# Designing a nanobody against a bacterial DNA-binding protein

The target was a DNA-binding protein from Pseudomonadota.

Target sequence: MKKTLIRAASVVAASVGWTGANAHHALSANYIEEVGEVEGVVVEVFWANPHVHYYVEVTGADGSTRIWDLESSNLNGMASAGWSRDTIQVGDRIRVSGRMGREGRPRLALDRESLEIIE

Starting nanobody, numbered sequentially rather than by an antibody scheme: QVQLVESGGGLVQAGGSLRLSCAASGFTGTIDKAWWYRQAPGKEREWVAAIKWSSGSTWYADSVKGRFTISRDNAKNTVYLQMNSLKPEDTAVYYCNVAIYDTGNRLGLYWGQGTQVTVSA

Predicted starting complex, target first:
Amino acid sequence: MKKTLIRAASVVAASVGWTGANAHHALSANYIEEVGEVEGVVVEVFWANPHVHYYVEVTGADGSTRIWDLESSNLNGMASAGWSRDTIQVGDRIRVSGRMGREGRPRLALDRESLEIIE
Amino acid sequence: QVQLVESGGGLVQAGGSLRLSCAASGFTGTIDKAWWYRQAPGKEREWVAAIKWSSGSTWYADSVKGRFTISRDNAKNTVYLQMNSLKPEDTAVYYCNVAIYDTGNRLGLYWGQGTQVTVSA
Repeated sequence: MKKTLIRAASVVAASVGWTGANAHHALSANYIEEVGEVEGVVVEVFWANPHVHYYVEVTGADGSTRIWDLESSNLNGMASAGWSRDTIQVGDRIRVSGRMGREGRPRLALDRESLEIIE
Repeated sequence: QVQLVESGGGLVQAGGSLRLSCAASGFTGTIDKAWWYRQAPGKEREWVAAIKWSSGSTWYADSVKGRFTISRDNAKNTVYLQMNSLKPEDTAVYYCNVAIYDTGNRLGLYWGQGTQVTVSA
């Protein structure tokens, strides 16, 4: 197992104050104002334009699983925020927040400042 | 069980054209997004193009912009990649990737097995 424990810490260094969360989460056709939290294991990372996606498997209390689509910005926006392809890797357990998807769809407009890599 | 079948690959001379297809079957619900990726020998897999199924909006990697066109056929649950003005550096295995919401709003991610494209000088 590789030691990548500092990847999120370098990105989270920009998480000064809670007022920055609003700058990254404009309401869109796919998201509502309500903020939710997702915790699970990253199963895919799609590092590409027009939006980077992280797909996270969340296990419920009953043992069932669901995949959540965590949408972030384009590649230039990721680099500007100090995120790289290695910031979050498949197999990482993460906790994040963001604006929830419409119609109960398991998607989330990722708030990069909320990222916690667990373990 | 969801199946993705890519076709349309082959050998073509530089400057030529190919049209790739990726037909999705074995699911209920709707396709949300589709992507084409490619992987050349000894290189990491790279994104090529994407389409949002509902709107038909498309996005492209800079290396293919103006030469490749992604499209879809809703009735056939098929995504296409029209590749024009092909170059030897386009030689790769091309993969489709599809995100599907089932009728219970569960999200699944599916990859095809790939189709070889070889562009000779």

All structures and binding outcomes here were computed, not measured.

## CDR3 and the target's strands

Trial 1 changed the binder's R to K at position 106 and L to Y at position 109. The pair was computed to be strongly unfavorable against the reference, meaning the best design so far, here the starting nanobody. Binder R106 had hydrogen-bonded to the backbone of target T65, and L109 had rested on target E44, F46 and Y55. The variant could not be placed reliably, and neither swap could be blamed alone.

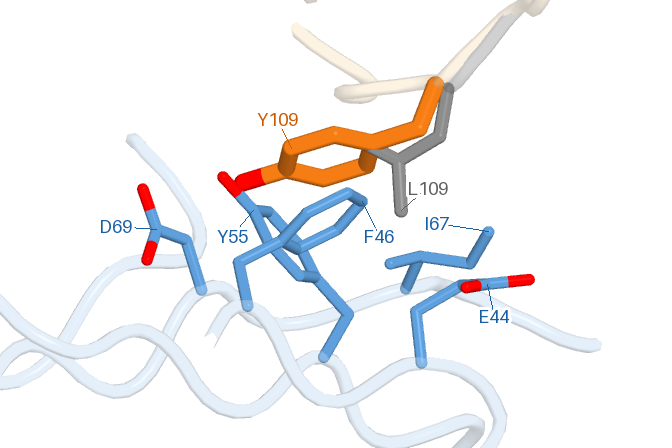
L (gray) to Y (orange) at position 109 is overlaid on the reference pose, with target E44, F46 and Y55 in blue. Only one of the repeated predictions is pictured each time, with dashes for its possible hydrogen bonds; the description keeps to bonds found in a majority of the models.

Trial 2, R to N at position 106, was computed to be about neutral. Asparagine gave up the bond to target T65 and only grazed target R66, but it removed a positive charge from beside that arginine. Binder N105 also gained contacts with target R105. Gains and losses may have cancelled, and the reference stayed.

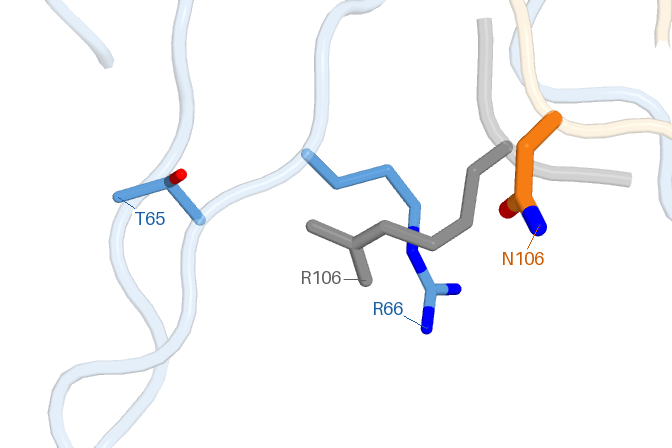
R to N at position 106 is shown beside target T65 and R66.

Trial 3 combined Y to P at position 101 with L to F at position 107, and the computed effect was very unfavorable. Binder Y101 had lain against target R105, P106 and R107, and L107 against target Y55, I67 and D69. No dependable pose emerged to show which patch suffered.

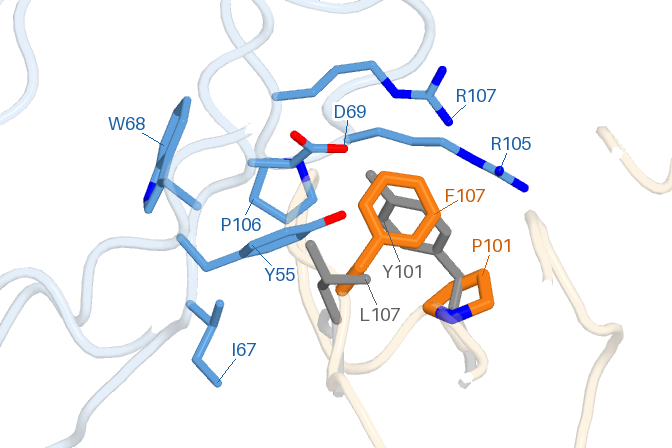
Y to P at position 101 and L to F at position 107 are overlaid on the reference pose near target Y55, I67 and P106.

In trial 4, L to Y at position 107 alone was computed to be strongly unfavorable, leaving the binding mode uncertain. The space that leucine had filled among target Y55, I67 and D69 probably could not accept a longer, rigid ring.

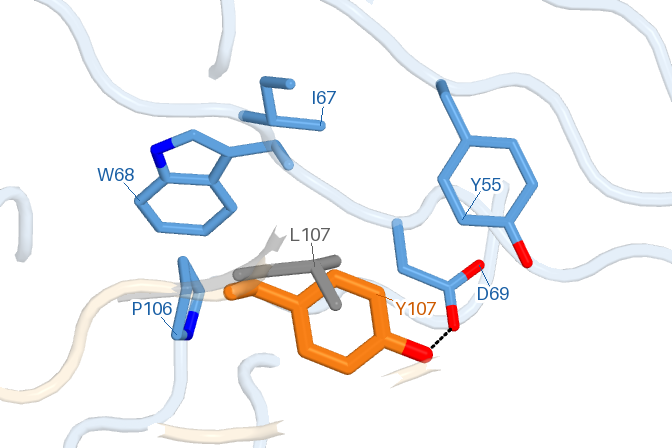
L to Y at position 107 appears among target Y55, I67, W68 and D69.

Trial 5 isolated L to Y at position 109, which was also computed to be highly unfavorable. This swap was therefore enough to cause a setback like that of trial 1. Tyrosine may have crowded target E44, F46 and Y55, though no trustworthy pose confirmed it.

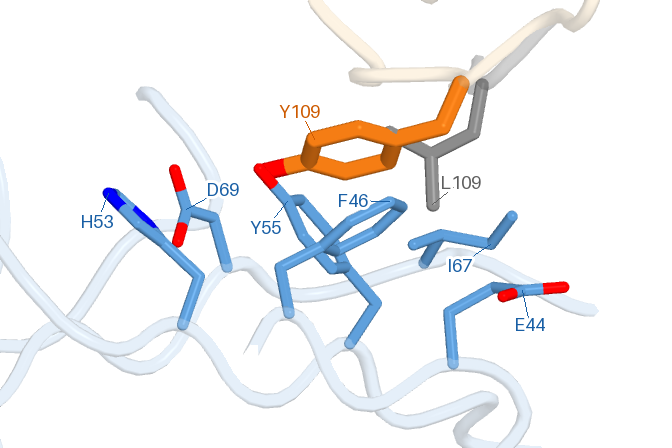
L to Y at position 109 is overlaid on the reference pose beside target E44, F46 and Y55.

Trial 6 paired N to Y at position 97 with Y to G at position 101. The result was computed to be very unfavorable, with no settled placement. One swap added bulk where binder N97 had met target F46, while the other removed the ring lying along target R105 to R107. Either could have hurt.

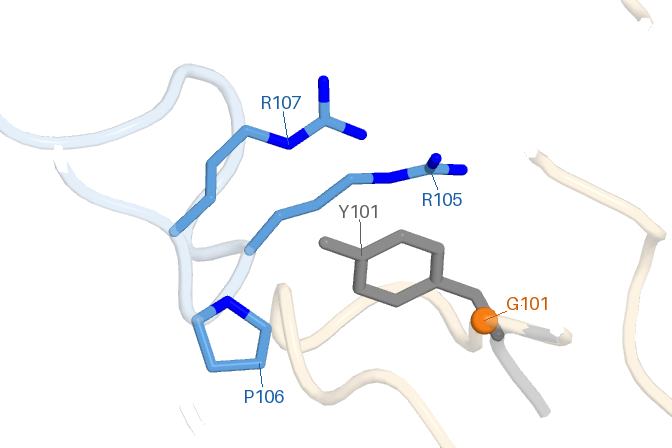
Y to G at position 101 is overlaid on the reference pose near target R105, P106 and R107.

## CDR1 and CDR2

Trial 7 introduced K to P at position 33 and K to E at position 52. Together they were computed to be favorable, and the variant became the reference. In CDR1, K33 had touched target H53 and formed a salt bridge with target D69, but had also sat near the positive target R107. Proline only brushed target H53 and Y55. In CDR2, K52 had grazed target N30, and glutamate made no lasting contact.

Elsewhere, binder W35 settled onto target F46 and H53 and binder T30 bonded to target R105, while binder Y37 and L109 left F46. Reduced charge repulsion and the new tryptophan packing may have outweighed the lost salt bridge, but the credit could not be divided between the swaps.

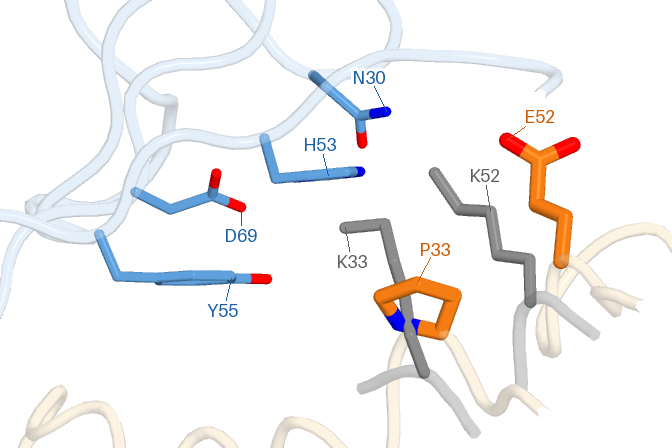
K to P at position 33 and K to E at position 52 are shown with target N30, H53, Y55 and D69.

## The middle of CDR3 and the interface rim

Trial 8, N to H at position 105 with R to L at position 106, was computed to be strongly unfavorable. Binder N105 had made backbone hydrogen bonds with target R66 and E103, and R106 with target T65. The variant had no reliable pose. Since position 106 had tolerated asparagine, suspicion fell on position 105, although leucine was not cleared.

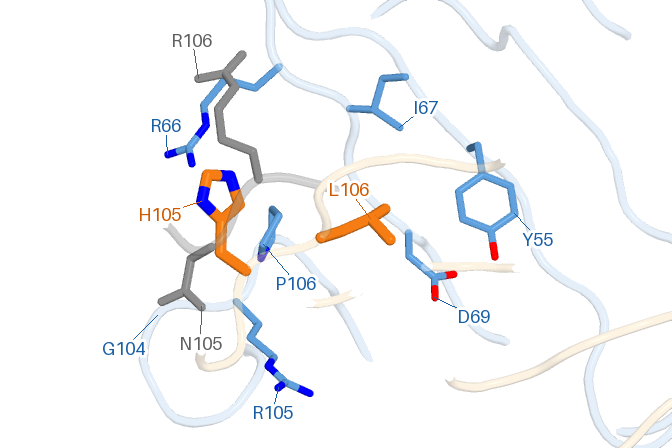
N to H at position 105 and R to L at position 106 are overlaid on the reference pose near target R66, G104 and R105.

Trial 9 made T to S at position 58 and D to T at position 102. The pair was computed to be favorable and was carried into the reference. Neither position held a steady target contact before or after, so direct contacts did not explain the gain. A small resettling may have helped: binder Y37 regained target F46, binder G104 formed a backbone hydrogen bond with target R66, and binder L107 reached target W68. Binder T30 and N105 meanwhile lost contacts with target R105.

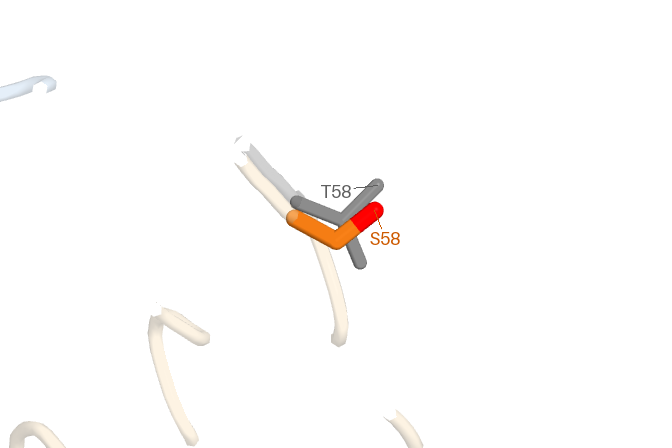
T to S at position 58 is shown with no target residue near enough to draw.

In trial 10, G to S at position 104 was computed to be unfavorable. The backbone bond to target R66 gave way to a glancing contact, and binder Y37 slipped off target F46. Glycine permits backbone angles that other residues resist, which may have enabled that bond.

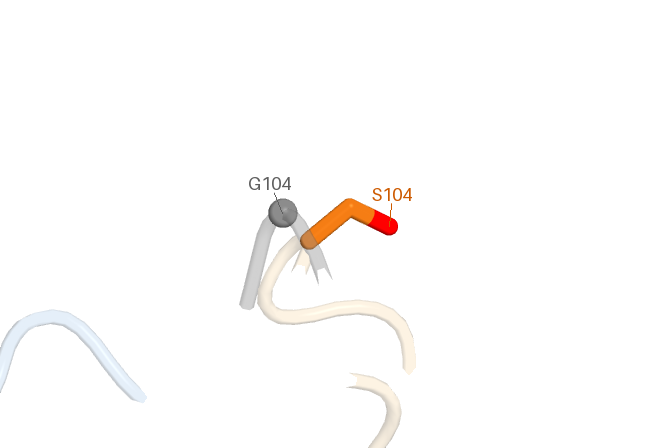
G to S at position 104 is shown without any target residue in drawing range.

## The surface around target Y55 and the adjoining loops

Trial 11 swapped L to M at position 107, a change computed to be highly unfavorable. Methionine kept target Y55 and I67 but traded target W68 and D69 for P106. The pose shifted, and binder Y37 and L109 lost target F46. Hydrophobicity alone seemed insufficient here, with leucine's branched shape probably setting the fit.

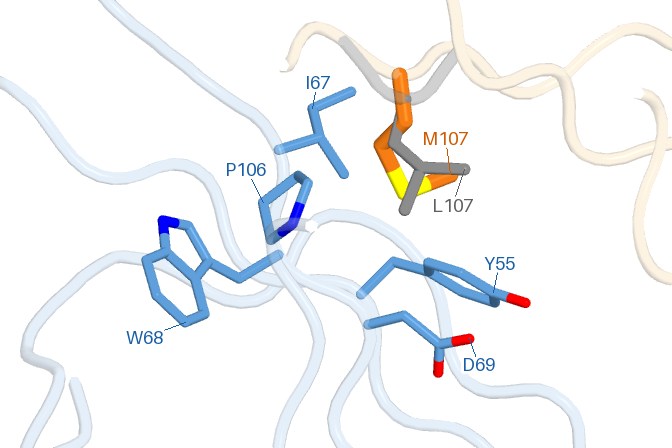
L to M at position 107 is drawn with target Y55, I67, W68, D69 and P106.

Trial 12 joined W to Y at position 59 with A to R at position 99, and was computed to be strongly unfavorable. Alanine had scarcely reached target Y55, whereas arginine packed against it, hydrogen-bonded to it and formed a salt bridge with target E44. Binder L109 also gained target I67. However, binder Y59 kept only P50 of the target's N49 and P50, and binder W35, N97 and L107 lost target H53, F46 and W68, respectively. New polar bonds apparently did not repay the disturbed packing.

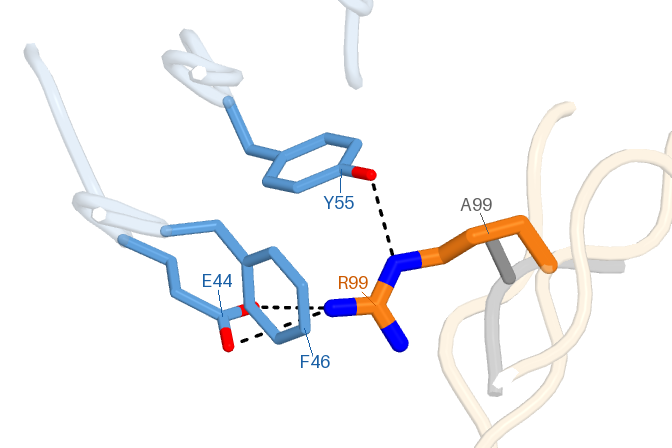
A to R at position 99 is shown with target E44, F46 and Y55.

For trial 13, Y to K at position 101, the computed outcome was very unfavorable. Tyrosine had hydrogen-bonded to target D69 and covered target R105, P106 and R107. Lysine yielded no dependable pose, plausibly because it replaced a broad ring with a positive charge near two arginines.

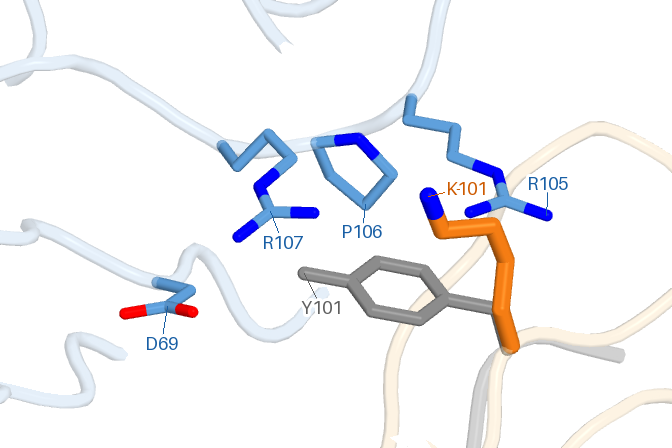
Y to K at position 101 is overlaid on the reference pose with target D69, R105, P106 and R107.

Trial 14 tested L to F at position 107 alone. It was computed to be strongly unfavorable, and the binder's placement became uncertain. Phenylalanine lacks tyrosine's hydroxyl yet fared badly too, suggesting that the ring itself fitted poorly against target Y55 and I67 to D69.

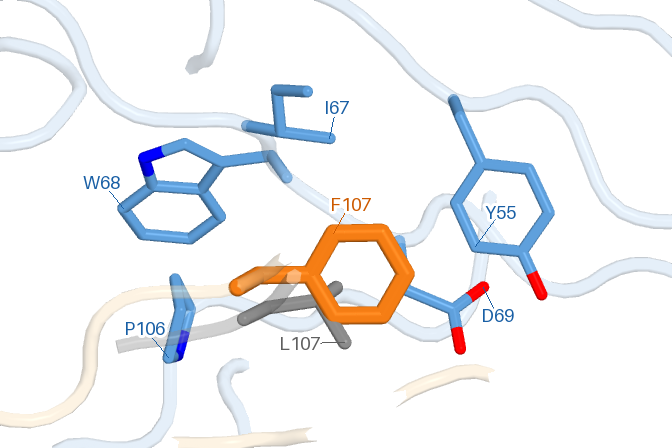
L to F at position 107 appears among target Y55, I67, W68 and D69.

Trial 15 brought N to H at position 97 together with L to F at position 109, a combination computed to be highly unfavorable. Both original residues had touched target F46. Two added rings may have overfilled that area, but the pose was unresolved and neither swap was isolated.

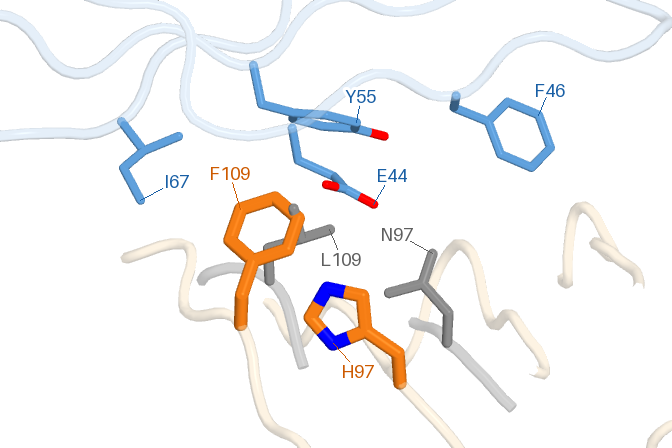
N to H at position 97 and L to F at position 109 are drawn with target E44, F46 and Y55.

In trial 16, N to D at position 105 was computed to be strongly unfavorable. Aspartate kept the backbone bond to target R66 and the contact with target G104, but lost the bond to the backbone of target E103. Binder L109 also left target F46. Asparagine's amide can donate a hydrogen bond and the similarly sized carboxylate cannot, which probably mattered here.

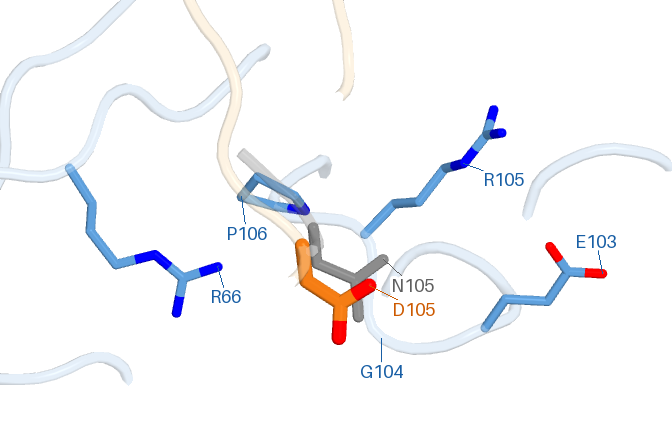
N to D at position 105 is shown beside target R66, E103 and G104.

Trial 17 combined A to I at position 99 with N to G at position 105. The computed effect was very unfavorable, and no clear binding mode remained. Glycine removed the amide beside target E103, while isoleucine added bulk near target Y55, and their effects could not be separated.

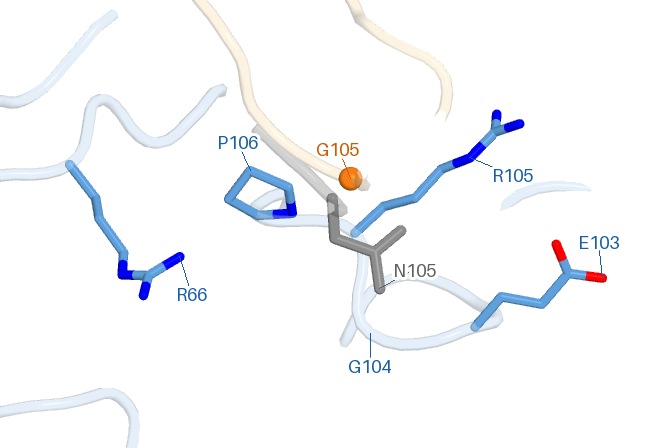
N to G at position 105 is shown beside target R66, E103 and G104.

Trial 18, L to V at position 109, was computed to be favorable and gave a new reference. Valine still rested on target F46 and Y55 but no longer on target E44. The shorter side chain may have preserved useful hydrophobic contact without pressing on a charged group, consistent with tyrosine's poor showing here.

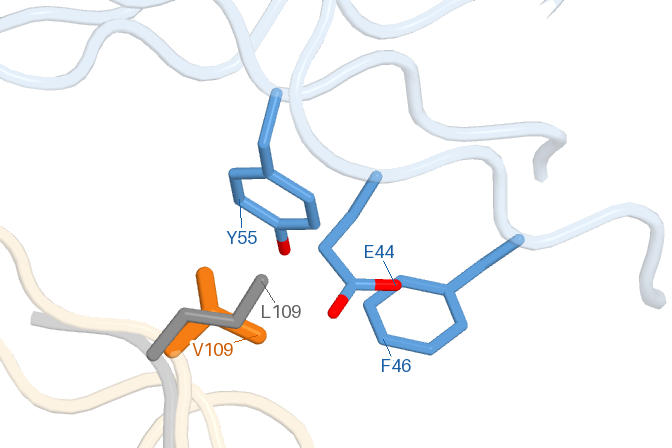
L to V at position 109 is drawn with target E44, F46 and Y55.

Trial 19 paired D to N at position 32 with Y to G at position 101, and was computed to be strongly unfavorable. Binder D32 had only skimmed target R107, whereas Y101 had lain on target R105 and P106. Losing the ring was the likelier cause, though the paired swaps and unreliable pose left this unproven.

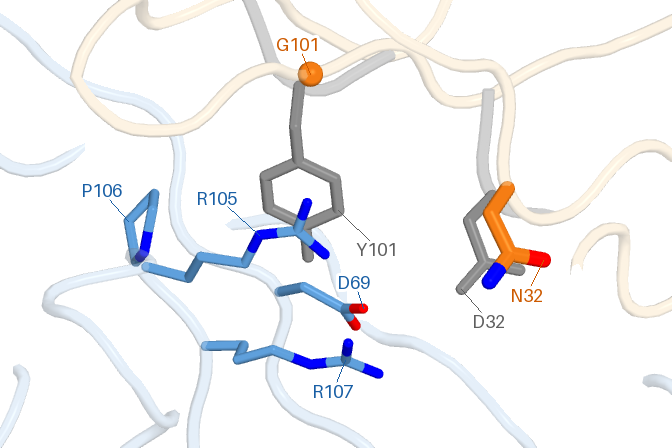
D to N at position 32 and Y to G at position 101 are overlaid on the reference pose near target R105, P106 and R107.

## The whole interface

The best design came from trial 18 and was computed to be far more favorable than the start. It carried K to P at position 33, K to E at position 52, T to S at position 58, D to T at position 102 and L to V at position 109.

Final sequence: QVQLVESGGGLVQAGGSLRLSCAASGFTGTIDPAWWYRQAPGKEREWVAAIEWSSGSSWYADSVKGRFTISRDNAKNTVYLQMNSLKPEDTAVYYCNVAIYTTGNRLGVYWGQGTQVTVSA

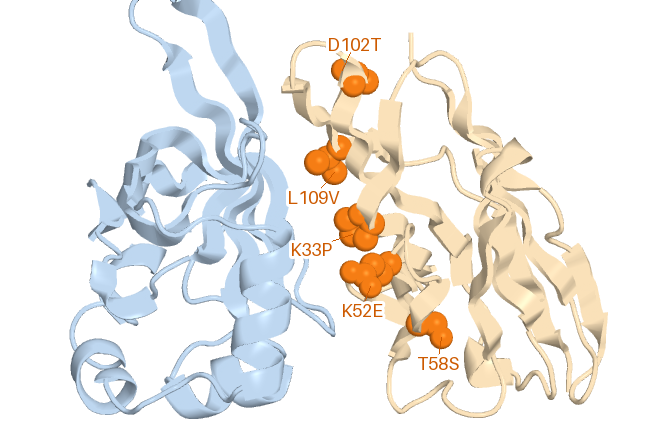
The final complex shows the target in pale blue and the binder in pale orange, with changed side chains as orange spheres.

The predictions favored aromatic cover from binder W35, Y37 and W111 around target F46, with binder W47 and W59 along target A48 to P50, although none of these was varied alone. In CDR3 they favored tyrosine at position 101 against the target's R105 and P106, glycine at 104 and asparagine at 105 for hydrogen bonds involving the backbone, and branched aliphatic residues beside target Y55: leucine at 107 and the smaller valine at 109. Binder position 106 tolerated losing its charge, while the swaps at 33 and 52, and at 58 and 102, were supported only as pairs.

Predicted binding suffered with rings or methionine at binder position 107, tyrosine at 109, lysine at 101, serine at 104 and aspartate at 105. Larger residues at 97 and 99 appeared only in unfavorable pairs. Overall, the predictions favored compact packing and preserved backbone hydrogen bonds over added bulk.